# Side-chain substitutions in a nanobody against a thiamine-binding protein domain

A loop proline, set between a glycine and a phenylalanine, was the landmark of the site studied on a thiamine-binding protein domain-containing protein from an Acidimicrobiaceae bacterium. Acidic strands and one face of a helix made up much of the remainder. All structures and effects reported here were computed from a model and, however plausible, were not verified by experiment.

Target sequence: MLSRMRIEFTIEPWVEGGHPPYVVAAVSTAEASGLDIDLGPFGTGVEGPADELYRLVPSVLEAAMTAGAERVSLQISWVPDR

Starting nanobody: QVQLVESGGGLVQAGGSLRLSCTASGYTFSKYLMAWYRQAPGKERELVAAITSRGRTYYADSVKGRFTISRDNTKNTVSLQMDSLKPEDTAVYYCNALGWDPEERELYNFWGQGTQVTVSS

Folding the sequences together gives this model.
């Protein structure tokens, strides 16, 4: 069984109920990777094999910051195998 | 068009329980987030609870341990079980849906009309 990892990125400034261009850019980048995306109220989760997530992180960070984000916070955790 | 229809609000005594329900109908977005927000008079609207398409839940600190959010993806319904209600929980509760549309490459945000919850002492 491959070990699964979850990243969750939170992109600031946070806008309740909104989706500023930098959030859209980050989500679009994550969706284009083909990995499993999980929209949340304060951030977006992406779950998948660790090696794929390690490659995705820089792309999401660059997309968000280039589109005007002021800060990106990242949480990374292992997900138990099923 | 996505339409959100709330139900289950009303008047209840402190310590009591209510169950709110929200059904999303019409166009369904893949991988959408369902949430409940509330707004009391003179206060800003605040997130109460959210549940992602994969079932991950989030709760405001003020409601943790008392409220439980759940969803039924086959019926496109989200529910909020509210136990041990306090007068401070009095507010209009709004259902909210946030979805990603991969064809349009856009986030869509939809709100219900709100349902009143009143908790008396």
């Amino acid at each position: 069984m491959l070990s699964r990892m979850r990243i969750e990125f939170t992109i600031e400034p946070w806008v309740e109920g909104g989706h500023p261009p930098y959030v859209v850019a980050a989500v679009s980048t994550a969706e284009a990777s083909g990995l499993d995306i999980d929209l949340g109220p304060f951030g977006t989760g992406v779950e998948g094999p660790a090696d794929e997530l390690y490659r995705l992180v820089p792309s999401v960070l660059e997309a968000a910051m280039t589109a005007g984000a002021e800060r990106v916070s990242l949480q990374i955790s292992w997900v138990p195998d099923r | 068009q996505v339409q959100l229809v709330e139900s289950g609000g009303g008047l209840v005594q402190a310590g009591g329980s209510l169950r709110l329900s929200c059904t999303a109908s019409g166009y369904t977005f893949s991988k959408y987030l369902m949430a409940w927000y509330r707004q009391a008079p003179g206060k800003e609207r605040e997130l109460v609870a959210a549940i992602t398409s994969r079932g991950r839940t989030y709760y405001a600190d003020s409601v943790k341990g008392r409220f439980t959010i759940s969803r039924d993806n086959t019926k496109n319904t989200v529910s909020l079980q509210m136990d041990s209600l306090k007068p401070e929980d009095t507010a209009v509760y709004y259902c909210n849906a946030l979805g990603w549309d991969p064809e349009e490459r856009e986030l869509y945000n939809f709100w219900g009309q709100g349902t009143q919850v009143t908790v008396s002492s």

Numbering ran sequentially along each chain, without an antibody scheme. In the starting model, the binder's CDR1, CDR2 and framework met the target's Pro41 loop, CDR2 also covered the strand around target Asp38, and CDR3 reached the helix and target His19. Every substitution was made in the binder, on the running best, which was initially the starting design.

## 1. Positions 33, 56 and 98

Together, p.Leu33Phe, p.Arg56Leu and p.Leu98Lys greatly reduced predicted binding, and no reliable complex emerged. Binder Leu33 had rested on target Leu39, Gly40 and Pro41, binder Arg56 had lain near the similarly charged target Arg6, and binder Leu98 had grazed target His19 and Leu39. Added bulk or a partly buried charge could have been responsible.

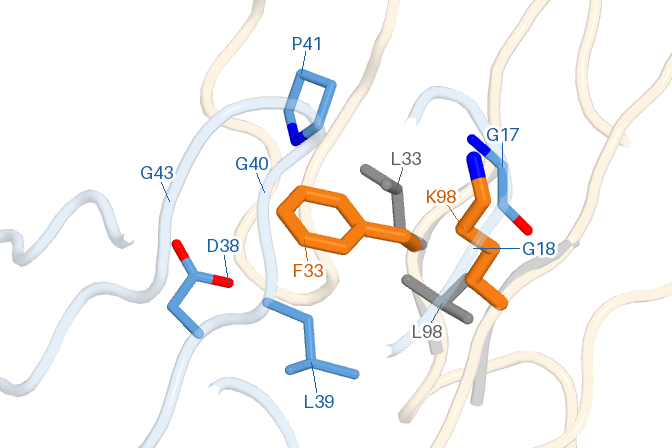
Substitutions p.Leu33Phe and p.Leu98Lys are overlaid on the earlier pose near target Leu39, Gly40 and Pro41, with old side chains gray, new ones orange and target residues blue. The close-ups each come from a single predicted structure, whose polar contacts are dashed; the text goes by what most predictions agree on, which may be fewer bonds.

## 2. Positions 100, 105 and 107

The predicted effect of p.Trp100Gln, p.Arg105Lys and p.Leu107Pro was strongly negative, leaving the binder's placement uncertain. Binder Trp100 had covered the target helix from Val24 to Glu31, binder Arg105 had hydrogen-bonded to target Ser28, and binder Leu107 had touched target His19 and Leu39. Their individual contributions could not be separated.

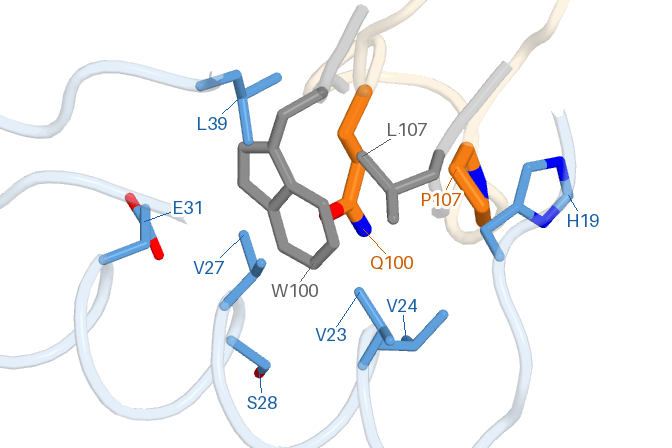
Substitutions p.Trp100Gln and p.Leu107Pro are overlaid on the earlier pose beside target His19, Val24 and Ser28.

## 3. Position 33

With p.Leu33Ile alone, predicted binding was sharply reduced and no dependable pose remained. Isoleucine matches leucine in size but branches closer to the backbone. The fit against target Leu39, Gly40 and Pro41 therefore appeared to depend on shape as well as hydrophobicity.

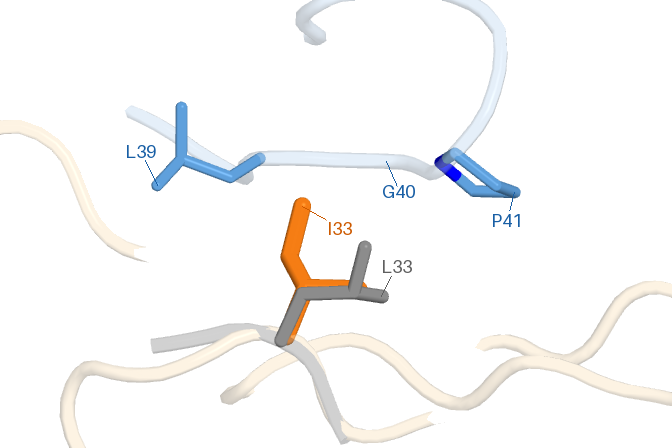
Substitution p.Leu33Ile is overlaid on the earlier pose against target Leu39, Gly40 and Pro41.

## 4. Positions 31 and 58

Combining p.Lys31Thr and p.Tyr58Ile had a large negative predicted effect, with no trustworthy docking. Binder Lys31 had only brushed the target, whereas binder Tyr58 had lain against target Pro41 and Phe42. Aromatic rings pack well on both, making the lost ring the likelier, though unproven, cause.

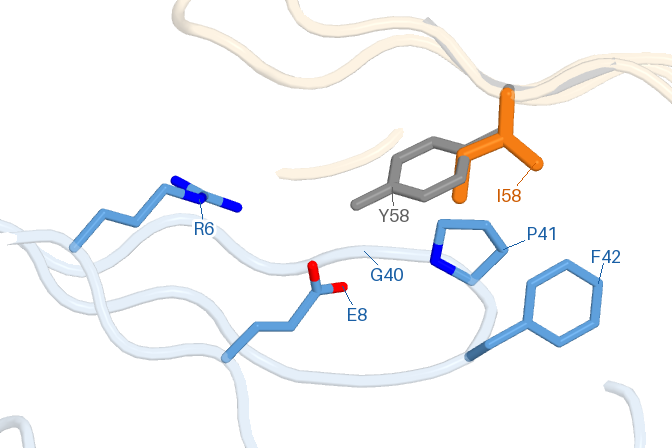
Substitution p.Tyr58Ile is overlaid on the earlier pose next to target Pro41 and Phe42.

## 5. Position 107

On its own, p.Leu107Pro greatly reduced predicted binding, and the model could not place the binder securely. Binder Leu107 had packed against target His19 and Leu39, with a backbone hydrogen bond to the histidine. Proline is shorter, lacks an amide hydrogen and constrains the loop. It might have sufficed to cause the loss in step 2.

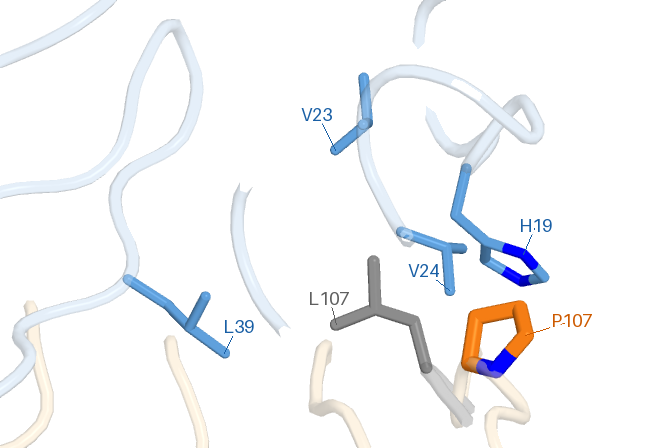
Substitution p.Leu107Pro is overlaid on the earlier pose near target His19 and Leu39.

## 6. Positions 54 and 100

Predicted binding was improved by p.Arg54Trp with p.Trp100Tyr, and this variant became the running best. Binder Arg54 had formed salt bridges with target Asp36 and Glu47. The tryptophan instead spread across the target's strands, touching Arg6, Asp36 to Asp38 and Gly45 to Glu47. It hydrogen-bonded to target Asp36 and kept the backbone bond to target Asp38.

Binder Tyr100 lost the contact with target Val24, which binder Leu107 picked up, and replaced binder Arg105 in bonding to target Ser28. Binder Arg56 exchanged its unfavorable neighbor, target Arg6, for salt bridges with target Glu8 and Asp38. Broader coverage and better charge pairing plausibly helped, but neither substitution was isolated.

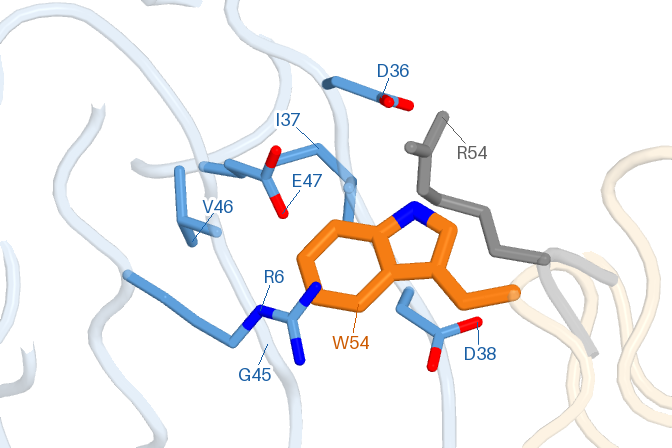
Substitution p.Arg54Trp is shown with target Arg6, Asp36, Asp38 and Glu47.

## 7. Positions 56 and 58

For p.Arg56Lys with p.Tyr58His, the predicted effect was heavily negative and the pose unreliable. Lysine kept the charge but lacked the forked tip with which binder Arg56 had bridged target Glu8 and Asp38. Histidine offered target Pro41 and Phe42 a smaller, more polar ring. Either could have mattered.

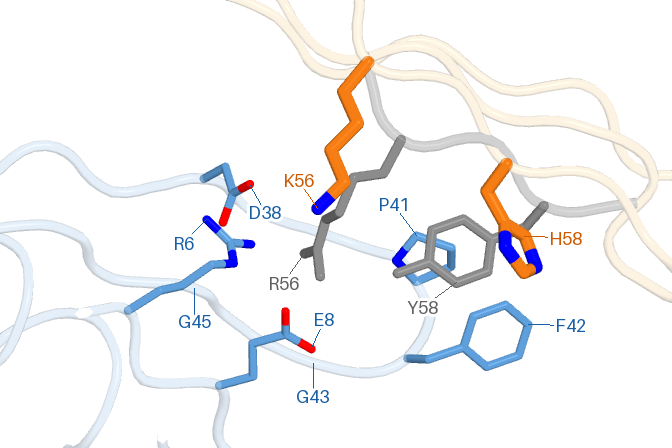
Substitutions p.Arg56Lys and p.Tyr58His are shown near target Glu8, Asp38, Pro41 and Phe42.

## 8. Positions 54 and 109

Substitutions p.Trp54Lys and p.Asn109Asp left predicted binding essentially unchanged and were not retained. Binder Lys54 formed a salt bridge with target Asp36 but lost most of the tryptophan's packing, while binder Asp109 preserved the hydrogen bond to target His19. Like charges also drew together: binder Arg56 with target Arg6, and binder Glu44 with target Glu16.

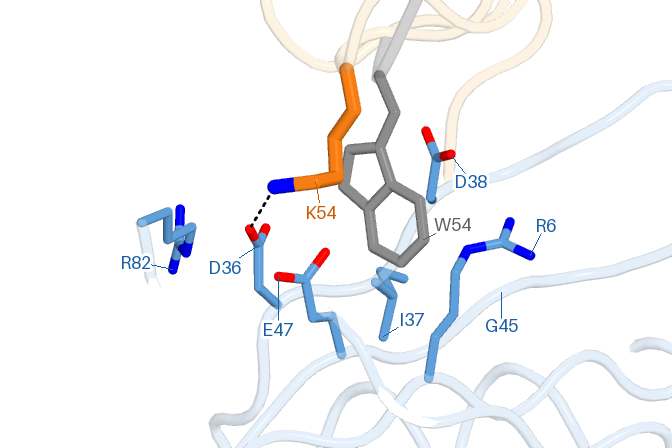
Substitution p.Trp54Lys is shown beside target Asp36, Asp38 and Glu47.

## 9. Positions 52 and 106

Predicted binding was severely reduced by p.Thr52Lys and p.Glu106Trp, which gave no credible complex. Binder Thr52 had packed against and hydrogen-bonded to target Asp38, while binder Glu106 had scarcely reached target Val24. Lysine complemented the aspartate's charge but may have been too long, although the bulky tryptophan could also have interfered.

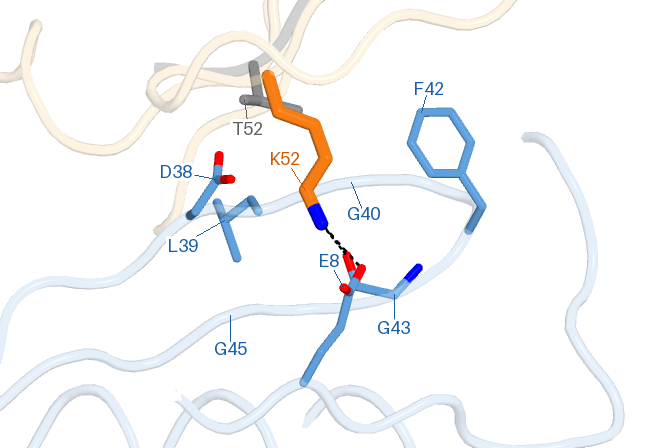
Substitution p.Thr52Lys is shown near target Glu8, Asp38 and Gly40.

## 10. Positions 50 and 107

The pair p.Ala50Leu and p.Leu107Phe had a strongly negative predicted effect, and the binding mode was unresolved. Binder Ala50 had sat against target Pro41, and binder Leu107 among target His19, Val24, Val27 and Leu39. Both replacements were larger, suggesting crowding at one or both sites.

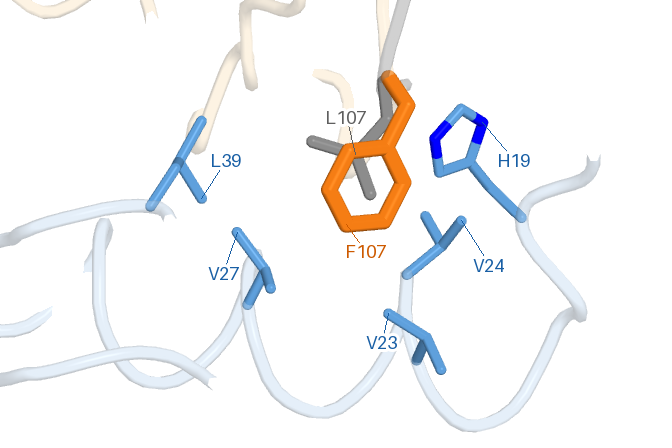
Substitution p.Leu107Phe is overlaid on the earlier pose among target His19, Val24, Val27 and Leu39.

## 11. Position 99

After p.Gly99Leu, predicted binding was about the same, and the running best stood. Like the glycine, the leucine only skimmed target Leu39. Neighboring binder Leu98 came to pack against that residue, without evident benefit.

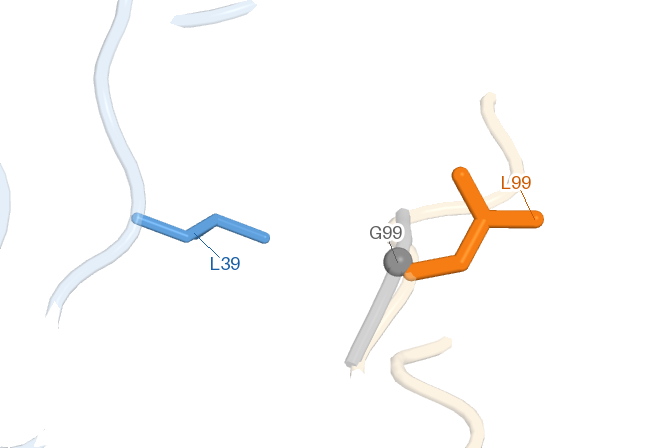
Substitution p.Gly99Leu is shown with target Leu39.

## 12. Position 109

Alone, p.Asn109Asp had a positive predicted effect and joined the running best. The aspartate kept the hydrogen bond to target His19 and added packing against it. A carboxylate is a strong acceptor for a histidine ring's NH, which may explain the gain. In hindsight, p.Trp54Lys had probably offset this benefit in step 8.

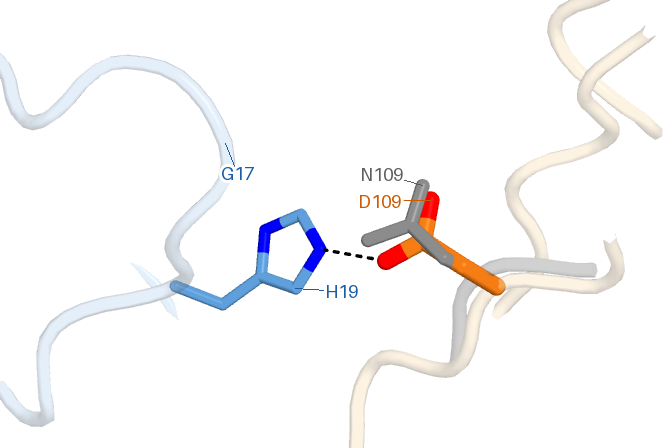
Substitution p.Asn109Asp is shown beside target Gly17 and His19.

## 13. Position 107

Predicted binding was reduced by p.Leu107Ile. The isoleucine still touched target His19 and reached target Val24 and Val27, but left target Leu39. Binder Leu33 also lost contact with target Leu39, while binder Leu98 gained it. The altered branching seemed to disturb the packing around this target leucine.

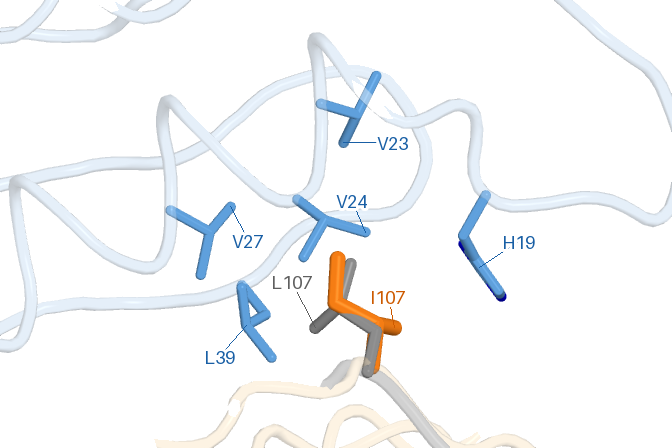
Substitution p.Leu107Ile is shown among target His19, Val24, Val27 and Leu39.

## 14. Position 52

The single substitution p.Thr52Tyr had a large negative predicted effect and yielded no convincing pose. Tyrosine retained a hydroxyl but held it much farther from the backbone. As with lysine in step 9, a long side chain probably could not fit where threonine had bonded to target Asp38.

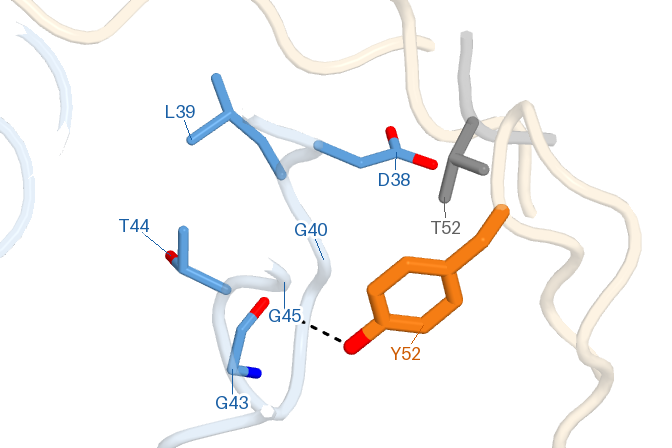
Substitution p.Thr52Tyr is shown near target Asp38, Leu39 and Gly40.

## 15. Positions 100, 105 and 109

With p.Tyr100Asn, p.Arg105Phe and p.Asp109Tyr, predicted binding was greatly reduced. Binder Asn100 bonded to target Glu31 but gave up target Val27 and Ser28. Binder Phe105 packed against target Glu31, where the arginine had only grazed the helix, and binder Tyr109 touched target Gly17 instead of His19. The new contacts apparently did not compensate for the lost helix coverage and histidine bond.

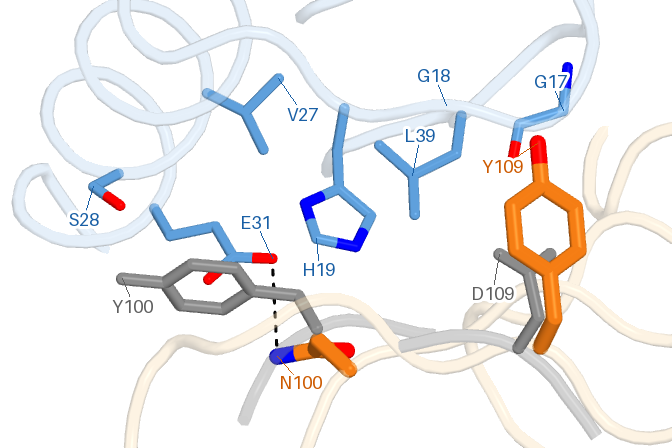
Substitutions p.Tyr100Asn and p.Asp109Tyr are shown with target Gly17, His19, Ser28 and Glu31.

## 16. Positions 58 and 107

The predicted effect of p.Tyr58Leu with p.Leu107Phe was sharply negative, with no well-defined complex. One removed the ring from target Pro41 and Phe42, and the other enlarged the side chain facing target His19 and Leu39. This echoed steps 4 and 10, again without isolating a cause.

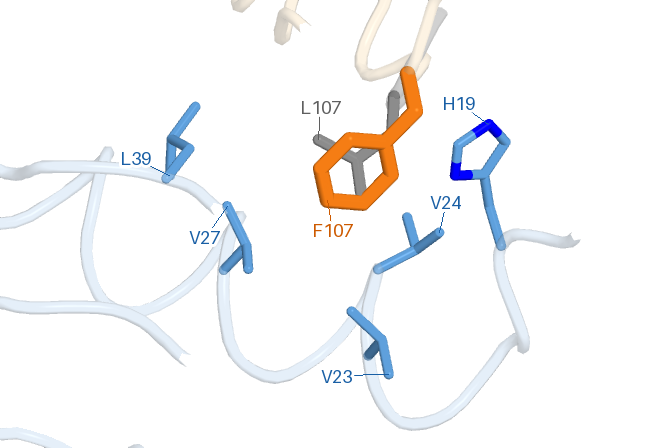
Substitution p.Leu107Phe is shown with target His19, Val24, Val27 and Leu39.

## 17. Positions 54 and 56

Introducing p.Trp54Ser and p.Arg56Lys reduced predicted binding. Binder Ser54 hydrogen-bonded to target Asp38 but surrendered the tryptophan's broad packing and its bond to target Asp36. Binder Lys56 kept the salt bridge to target Glu8 while approaching the positive target Arg6. Both changes could have contributed.

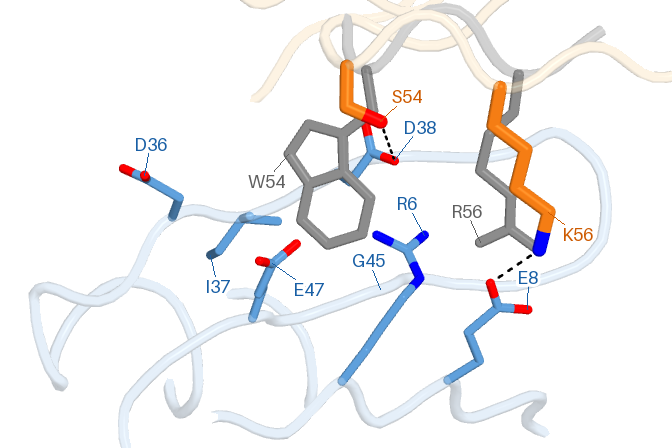
Substitutions p.Trp54Ser and p.Arg56Lys are shown near target Arg6, Glu8, Asp36 and Asp38.

## 18. Positions 52 and 107

Under p.Thr52Pro and p.Leu107Tyr, predicted binding was drastically reduced and the binder's position became uncertain. Proline removed the hydroxyl facing target Asp38, and tyrosine put a large ring where leucine had met target His19 and Leu39. Both positions had already proved sensitive to single substitutions.

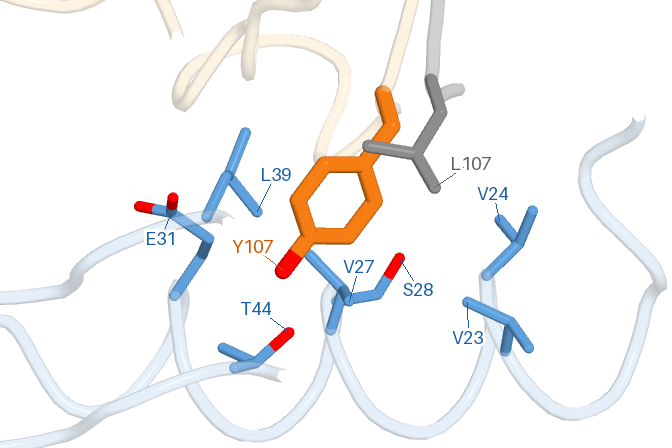
Substitution p.Leu107Tyr is overlaid on the earlier pose near target Val24, Val27 and Leu39.

## 19. Positions 28, 55 and 99

Together, p.Thr28Gly, p.Gly55Arg and p.Gly99Arg improved predicted binding and entered the running best. None of the new residues touched the target steadily, and of the old ones only binder Gly99 had brushed target Leu39. Binder Leu98 gained packing on target Leu39, but that had brought no benefit in step 11. The contacts thus left the improvement unexplained.

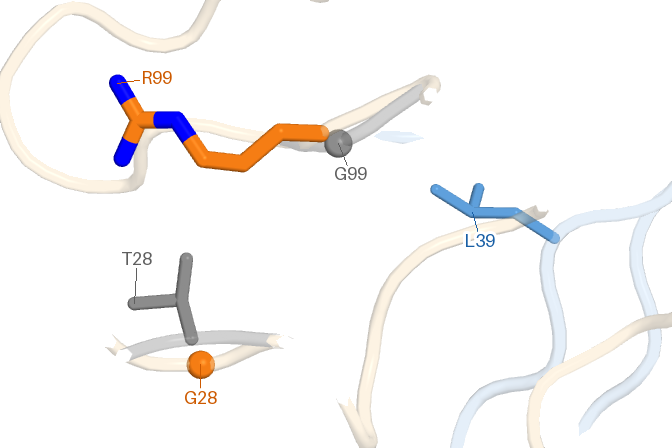
Substitutions p.Gly99Arg and p.Thr28Gly are shown with target Leu39.

## The resulting design

The best design overall carried p.Thr28Gly, p.Arg54Trp, p.Gly55Arg, p.Gly99Arg, p.Trp100Tyr and p.Asn109Asp. Its predicted binding was greatly improved over the start, and its interface was modelled with confidence.

Final sequence: QVQLVESGGGLVQAGGSLRLSCTASGYGFSKYLMAWYRQAPGKERELVAAITSWRRTYYADSVKGRFTISRDNTKNTVSLQMDSLKPEDTAVYYCNALRYDPEERELYDFWGQGTQVTVSS

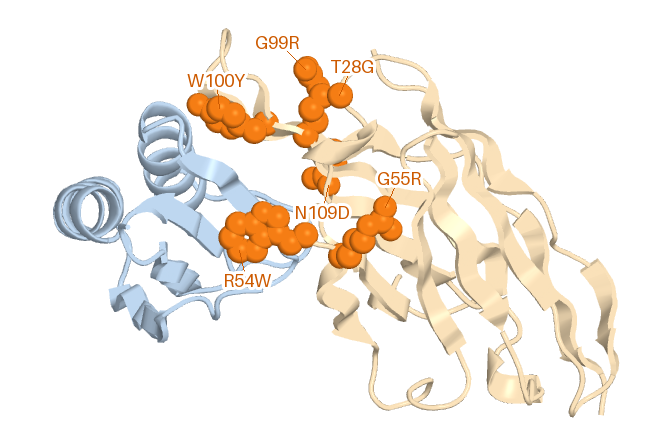
The whole final complex is shown with the target pale blue, the binder pale orange and side chains differing from the start as orange spheres.

## What the predictions favored

Around target Leu39 to Phe42, the predictions favored closely fitted hydrophobic side chains: binder Leu33, Ala50 and the aromatic Tyr58, although the latter two were only changed alongside other positions. Between target His19, Leu39 and the helix, they favored binder Leu107 over every replacement tried.

On the target's strands, the preferred arrangement was a small hydroxyl residue, binder Thr52, against target Asp38, a broad ring at binder Trp54, and binder Arg56 paired with target Glu8 and Asp38. In CDR3, it was an aromatic such as binder Tyr100 on the target helix and an acceptor, preferably aspartate, at binder position 109 for target His19.

The predictions argued against isoleucine at binder positions 33 and 107, proline or aromatics at 107, and long side chains at 52. Less directly, they also discouraged giving up the rings at binder positions 54, 58 and 100.